# Side chains at a minibinder's interface with ALG13

The target was the UDP-N-acetylglucosamine transferase subunit ALG13 from Hamiltosporidium.

Target sequence: MKLLVTVGSTSFDLLIKKIVENIHILQKKFTKIFIQTGETNEKFNKIENVTIINYKYPLPIDIYDVILTHGGTGTILESLFANKSTFVIINENLKHNHQSDFVKRMEAYIHIVSLQNVIEMLIQDNLLPKKKLLPSKEILF

Starting minibinder: HNLSEEDREIIRELYRTLIKEYKRSDERQVARTLVRVFDRLFKEAGNSEEAMDLFFKILFSVFGDPQ

Predicted structure:
């Protein structure tokens, strides 16, 4: 399986550090890991089969199997449209924002995780999405 | 709904674009157009529950659950 981690254009250094600190555990399951870090002052050593880059547009979602994202609406939609297993980290300090409400409404399609459990959740034997978001057979308008 | 007539027309135009992109299987553009709809619905401070309901109506008119 192949893992893509993205945090958008800002920084999420706590997540990136947690992923890198546990990279050897993740590499037992994931043969390739792509990490888009956003804005960071951290320096990372080169790691075999791991790509670490601050910014990448477009994200190479198509060639990865599992997507871990900070909850950007566009990234979630691209991932689900591509039928990828989608993991979303909710920032519990941000209440009543539209992104958080969007994520809650998408609960049936995504895996909602925290910094505490993200590694444990990613190494599970079964990473299938709960419900697939597939093209509609009918156009409503 | 509390959307202005101008906003409603813009959302209708975005929906027509969405259908064209969907028919061409242009998945990335469909996602971008859906983000434009999302941003338009939530640009103004207002009734976010109704705006969210409308967004998901549009989303599920293009995407749905398999039987």
């Amino acid at each position: 399986m192949k893992l893509l981690v993205t945090v958008g254009s800002t920084s999420f250094d706590l997540l990136i550090k947690k992923i890198v600190e546990n990279i050897h555990i993740l590499q037992k399951k994931f043969t390739k890991i792509f990490i888009q870090t956003g804005e960071t002052n951290e320096k990372f050593n080169k790691i075999e089969n791991v790509t670490i880059i601050n910014y990448k547009y477009p994200l190479p979602i198509d060639i990865y199997d599992v997507i871990l994202t900070h909850g950007g609406t566009g990234t979630i939609l691209e991932s689900l449209f591509a039928n990828k297993s989608t993991f979303v980290i909710i920032n519990e300090n941000l209440k009543h924002n539209h992104q958080s409400d969007f994520v809650k409404r998408m609960e049936a399609y995504i895996h909602i995780v925290s910094l505490q459990n993200v590694i444990e959740m990613l190494i599970q034997d079964n990473l299938l999405p709960k419900k697939k978001l597939l093209p509609s057979k009918e156009i409503l308008f | 709904h509390n959307l202005s007539e101008e906003d409603r027309e813009i959302i209708r135009e975005l929906y027509r674009t969405l259908i064209k992109e969907y028919k061409r299987s242009d998945e990335r553009q469909v996602a971008r157009t859906l983000v434009r709809v999302f941003d338009r619905l939530f640009k103004e401070a207002g009734n976010s529950e109704e705006a969210m309901d409308l967004f998901f109506k549009i989303l599920f008119s293009v995407f749905g659950d398999p039987q």

Every structure and every change in binding described here was predicted by computation, not measured.

## Helix 3 and its neighbours

The first candidate carried Y22F/F56M. Binder Y22, in helix 1, had rested on target P135 and hydrogen-bonded to the S136 backbone, while F56, in helix 3, lay against target F102, R105 and M106. The predicted effect was a tighter hold, and this candidate became the template for further mutations. F22 gave up the hydrogen bond but added target I139 and L140, and M56 kept F102 and R105. Binder E49 also formed a salt bridge with target R105. Better nonpolar packing may explain the gain, though neither mutation could be credited alone.

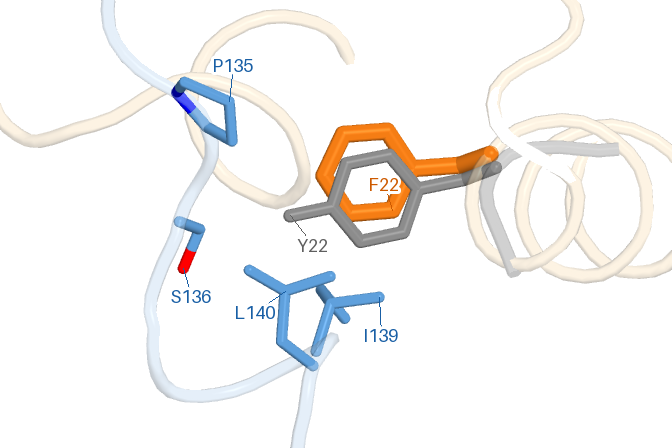
Y22F beside target P135, S136, I139 and L140, with the old side chain gray, the new one orange and target residues blue. These views use one predicted model apiece and draw its polar contacts as dashes; the text counts only contacts that most of the models share.

Next came M52D/F63L. Binder M52, in helix 3, had touched target D101, F102 and R105, and F63, in the tail after that helix, sat among target F81, L133, L134 and P135. Following these mutations, modelled binding was severely impaired, and the pair was discarded. No reliable bound arrangement emerged. Placing a carboxylate near target D101 and removing a well-surrounded aromatic ring were both plausible causes.

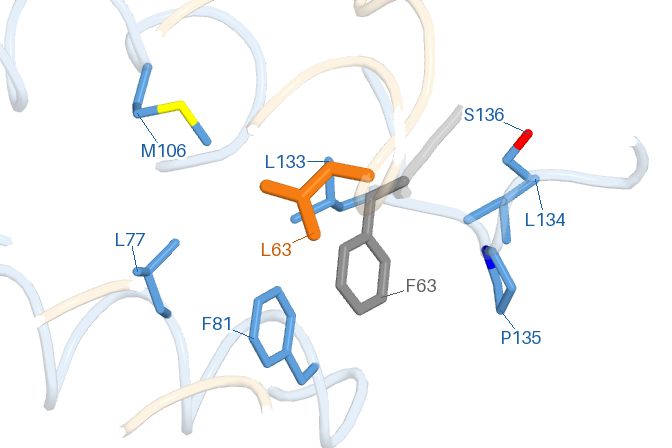
F63L laid onto the earlier design's pose, near target F81, L133, L134 and P135.

In E27S/L59A, binder E27 of helix 2 had touched target F81 near the like-charged D62, and binder L59 of helix 3 had contacted target L77, F81 and M106. The variant underperformed the template in predicted binding. S27 still met F81, but A59 made no lasting contact, and binder F63 slipped off target L134 and P135. Lost hydrophobic bulk probably outweighed any relief from charge repulsion.

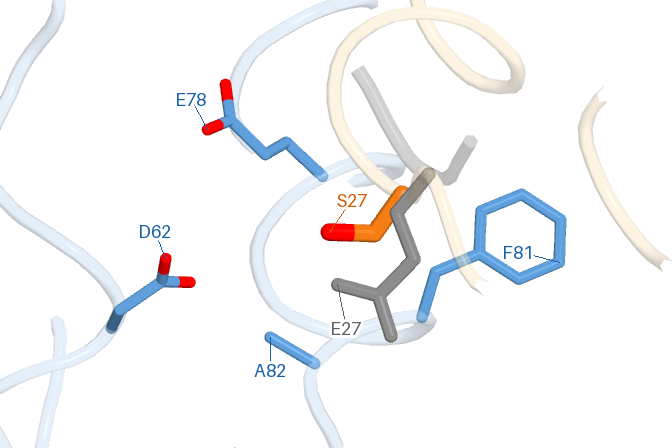
E27S with target D62, E78, F81 and A82.

M56R replaced the binder methionine lying on target F102 and R105. The computed hold was far looser, so the methionine stayed. The model could not place this binder with confidence. Arginine presumably brought a positive charge too near target R105, on a surface that had accommodated nonpolar side chains.

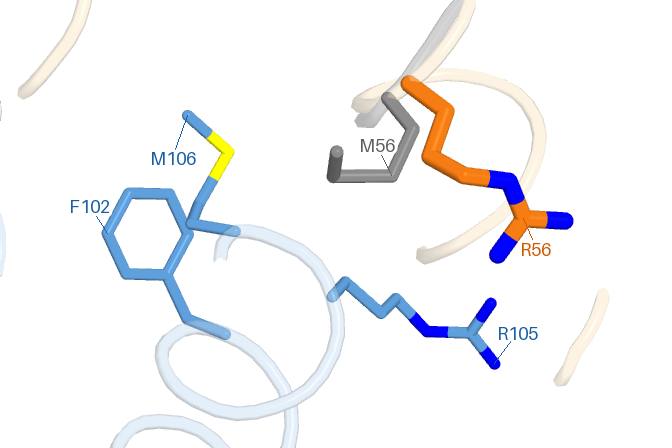
M56R with target F102, R105 and M106.

F22Y/F60V altered binder F22, which touched target P135, I139 and L140, and F60 of helix 3, which touched target Y109 and L133. The complex showed impaired binding in the prediction, and the template stood. Y22 recovered its hydrogen bond to target S136 but lost I139, while binder V62 lost its backbone bond to S136. V60 seemed too short to reach the target consistently, although either mutation could have contributed.

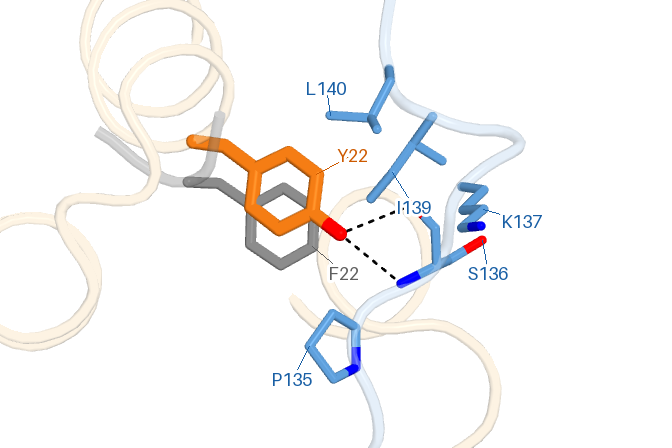
F22Y with target P135, S136, I139 and L140.

S61V/G64L changed binder S61, which only grazed target S136 and I139, and G64 in the tail, whose backbone hydrogen-bonded to that of target L134. Predicted binding fell short of the template's, and neither mutation was kept. V61 remained marginal, while L64 retained the backbone bond and added contact with S136. These contacts did not explain the decline.

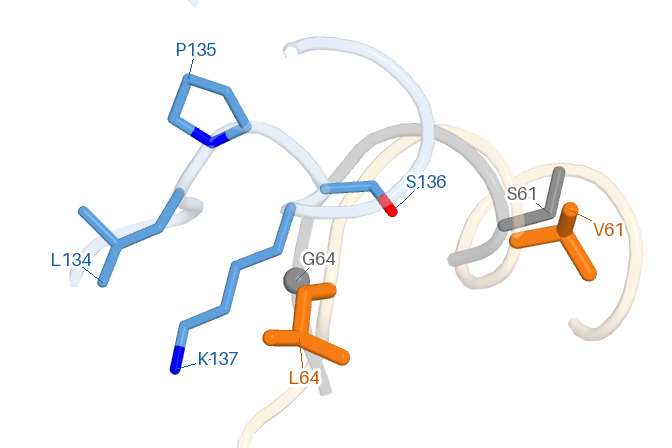
G64L and S61V with target L134, P135, S136 and K137.

## The surface around target F102

F55Y added a hydroxyl to the helix 3 ring resting on target F102. The modelled hold became looser, and F55 was retained. Y55 still met F102, but binder V35 lost target T73 and binder L59 lost target F81. The hydroxyl may have crowded this largely nonpolar region and displaced its neighbours.

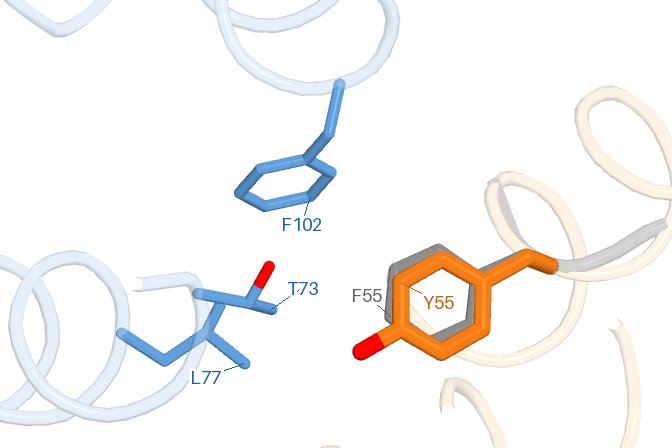
F55Y with target T73, L77 and F102.

M52R returned to the binder methionine spanning target D101, F102 and R105. Following this mutation, predicted binding was greatly impaired, and M52 stayed. No dependable pose was found. Although arginine might have paired with target D101, it would also have faced R105. Together with the earlier aspartate candidate, this suggested that the position needed an uncharged side chain able to pack on F102.

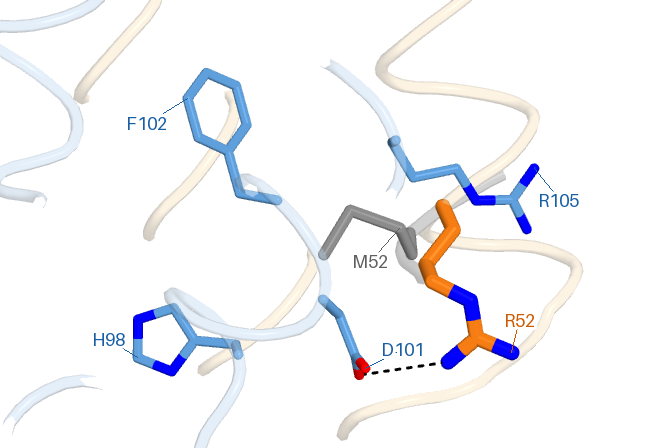
M52R with target H98, D101, F102 and R105.

L59M exchanged the binder leucine touching target L77, F81 and M106 for an unbranched residue. The variant's computed binding trailed the template's, so leucine remained. M59 kept L77 and M106 but traded F81 for F102. Since the alanine candidate had also declined, leucine's particular size and branching seemed to matter beyond hydrophobicity alone.

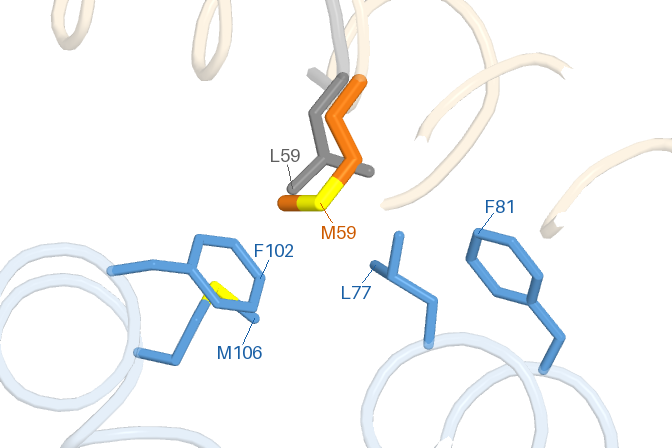
L59M with target L77, F81, F102 and M106.

M56W put an indole in place of the binder methionine against target F102 and R105. The predicted hold was much looser, and the mutation was dropped. The binder's placement became uncertain. Both phenylalanine and methionine had fitted here, so tryptophan probably exceeded the available room.

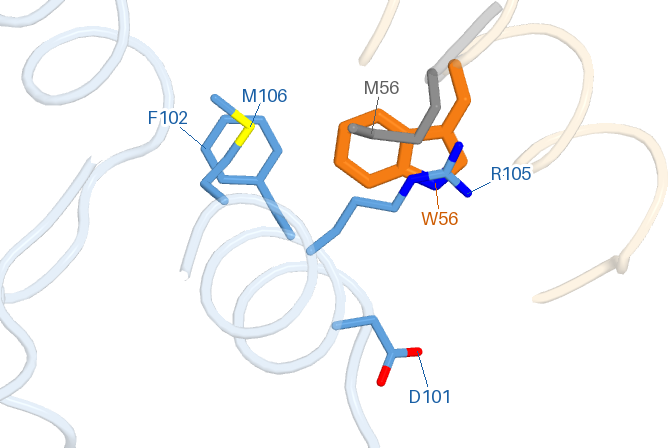
M56W with target D101, F102, R105 and M106.

F38Q replaced a helix 2 ring that had contacted target T73, H98 and F102. The complex showed improved binding in the model and became the new template. Q38 left F102 but still touched T73 and H98, now hydrogen-bonding to T73, while binder M52 gained target H98. An amide apparently suited these polar neighbours better than a ring with no hydrogen-bonding group.

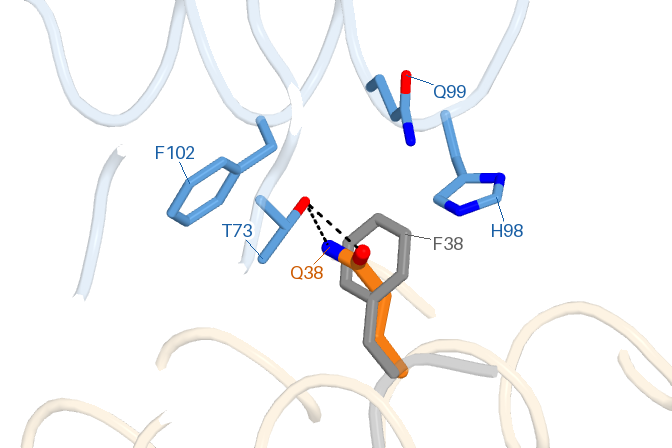
F38Q with target T73, H98, Q99 and F102.

## The rim near target P135 and F81

I19H/E49Y involved two binder residues that were then peripheral: I19 in helix 1 had no stable target contact, and E49 in helix 3 only brushed target R105. The variant paralleled the template in predicted binding and was not adopted. H19 reached target P135, Y49 remained marginal, and binder L3, R8 and I11 met target F141. Losses at binder F22, A31 and Q38 may have offset these gains.

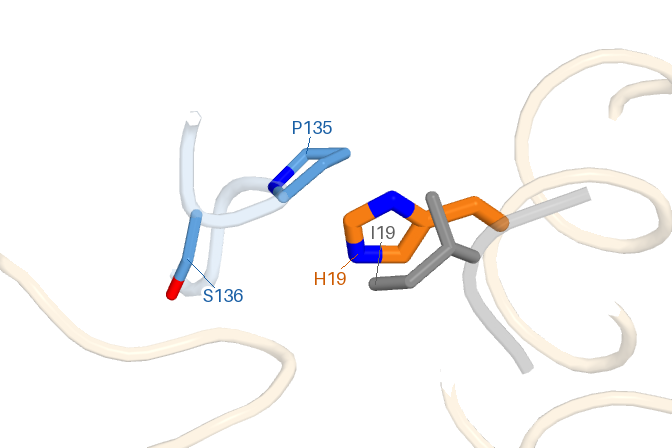
I19H near target P135 and S136, with the old binder laid onto the new pose.

E27T shortened and neutralized the binder side chain beside target F81. The computed hold was neither tighter nor looser, leaving the template unchanged. T27 touched F81 just as glutamate had, which suggested that removing the charge achieved little by itself.

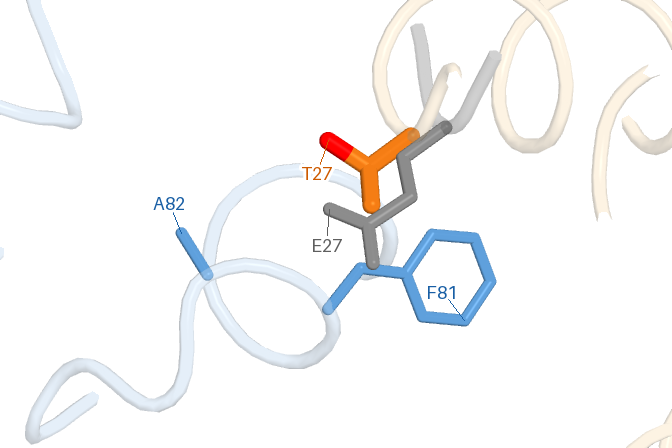
E27T with target F81 and A82.

E27Y placed an aromatic ring at the same binder position, where glutamate touched target F81. Following this mutation, predicted binding improved, and Y27 entered the template. It covered both target F81 and A82, and binder F22 exchanged target I139 for F81. The ring likely supplied broad nonpolar contact that glutamate, serine and threonine could not.

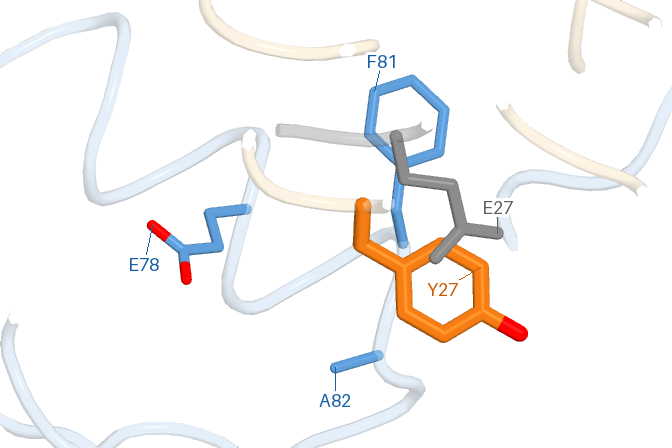
E27Y with target E78, F81 and A82.

## Around target Y109 and the C-terminal loop

In F42Y/F60I, binder F42 of helix 2 had lain on target H98, and F60 on target M106 and Y109. The variant's modelled binding matched the template's, and it was set aside. Y42 kept H98 and I60 kept only Y109, while binder G64 lost its backbone bond to target L134. Isoleucine's extra carbon perhaps preserved a contact that valine had missed.

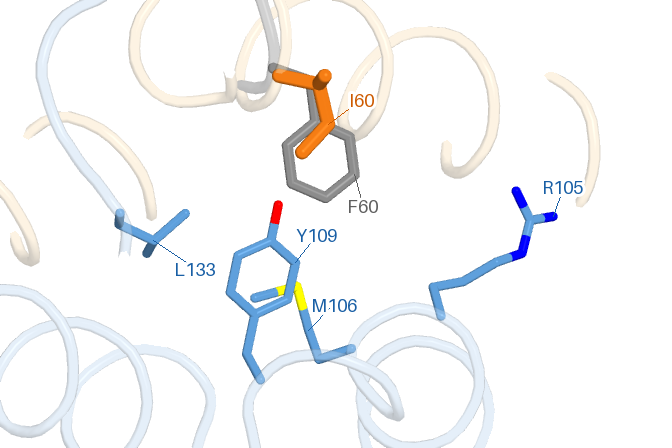
F60I with target R105, M106, Y109 and L133.

G64P constrained the binder's tail where glycine had hydrogen-bonded to the target L134 backbone. The predicted hold was about the same, and glycine was kept. Proline, which has no backbone NH, lost that bond and leaned on target S136. Binder D65 gained a hydrogen bond to target Y109 as binder R32 lost one to target Y57, so the changes may have balanced out.

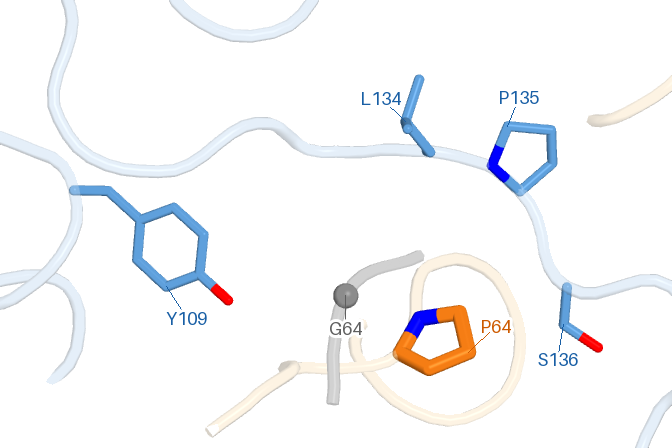
G64P with target Y109, L134, P135 and S136.

Y15R/D65G replaced binder Y15, which lay in helix 1 against target I139 and F141, and D65 in the tail, which formed a salt bridge with target K131. The complex showed improved predicted binding, and both mutations joined the template. R15 hydrogen-bonded to the target S136 backbone and lay along E138, whereas G65 merely skimmed S136. Target F141 now met binder L3, K57 and I58. Arginine's reach and positive charge plausibly suited this stretch of loop, but its effect was not separated from the glycine's.

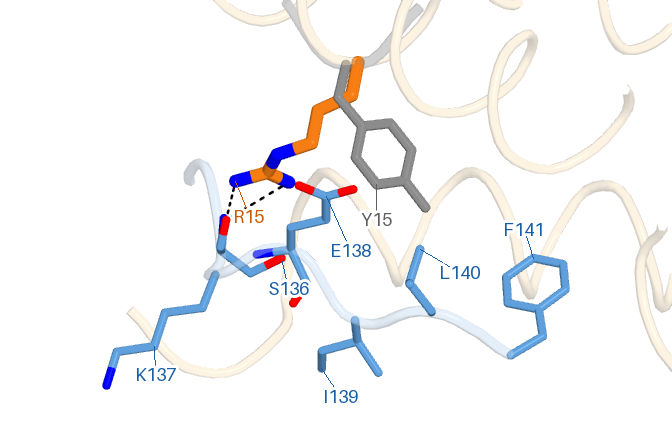
Y15R with target S136, E138, I139 and F141.

## What this target wants from a binder

The best design carried Y15R/Y22F/E27Y/F38Q/F56M/D65G. It was predicted to bind far better than the starting design, with a confidently modelled interface.

Final sequence: HNLSEEDREIIRELRRTLIKEFKRSDYRQVARTLVRVQDRLFKEAGNSEEAMDLFMKILFSVFGGPQ

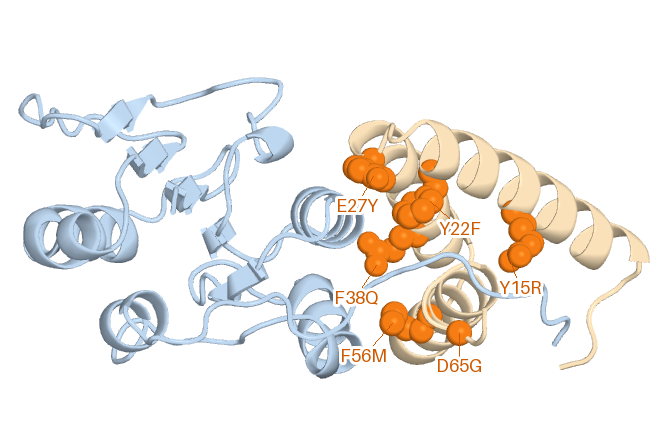
The whole final complex, with the target pale blue, the binder pale orange and side chains that differ from the start as orange spheres.

The predictions favored a closely fitted nonpolar centre. Binder M52, F55 and M56 covered target F102, binder L59 met target L77 and M106, and binder F22, Y27 and F63 brought aromatic rings to target F81. Position 60 appeared to need a hydrophobic side chain long enough to reach target Y109.

Around that centre, the predictions favored matched polar groups, most clearly binder Q38 at target T73. The best design also kept salt bridges from binder R28 to target E78 and binder D53 to target R105, though neither was tested by mutation. It held the target's C-terminal loop through R12, R15 and backbone hydrogen bonds from the end of helix 3 and the tail.

The predictions argued most strongly against charge at binder positions 52 and 56 and tryptophan at 56. They also disfavored a hydroxyl on the ring at 55 and replacing the leucine at 59.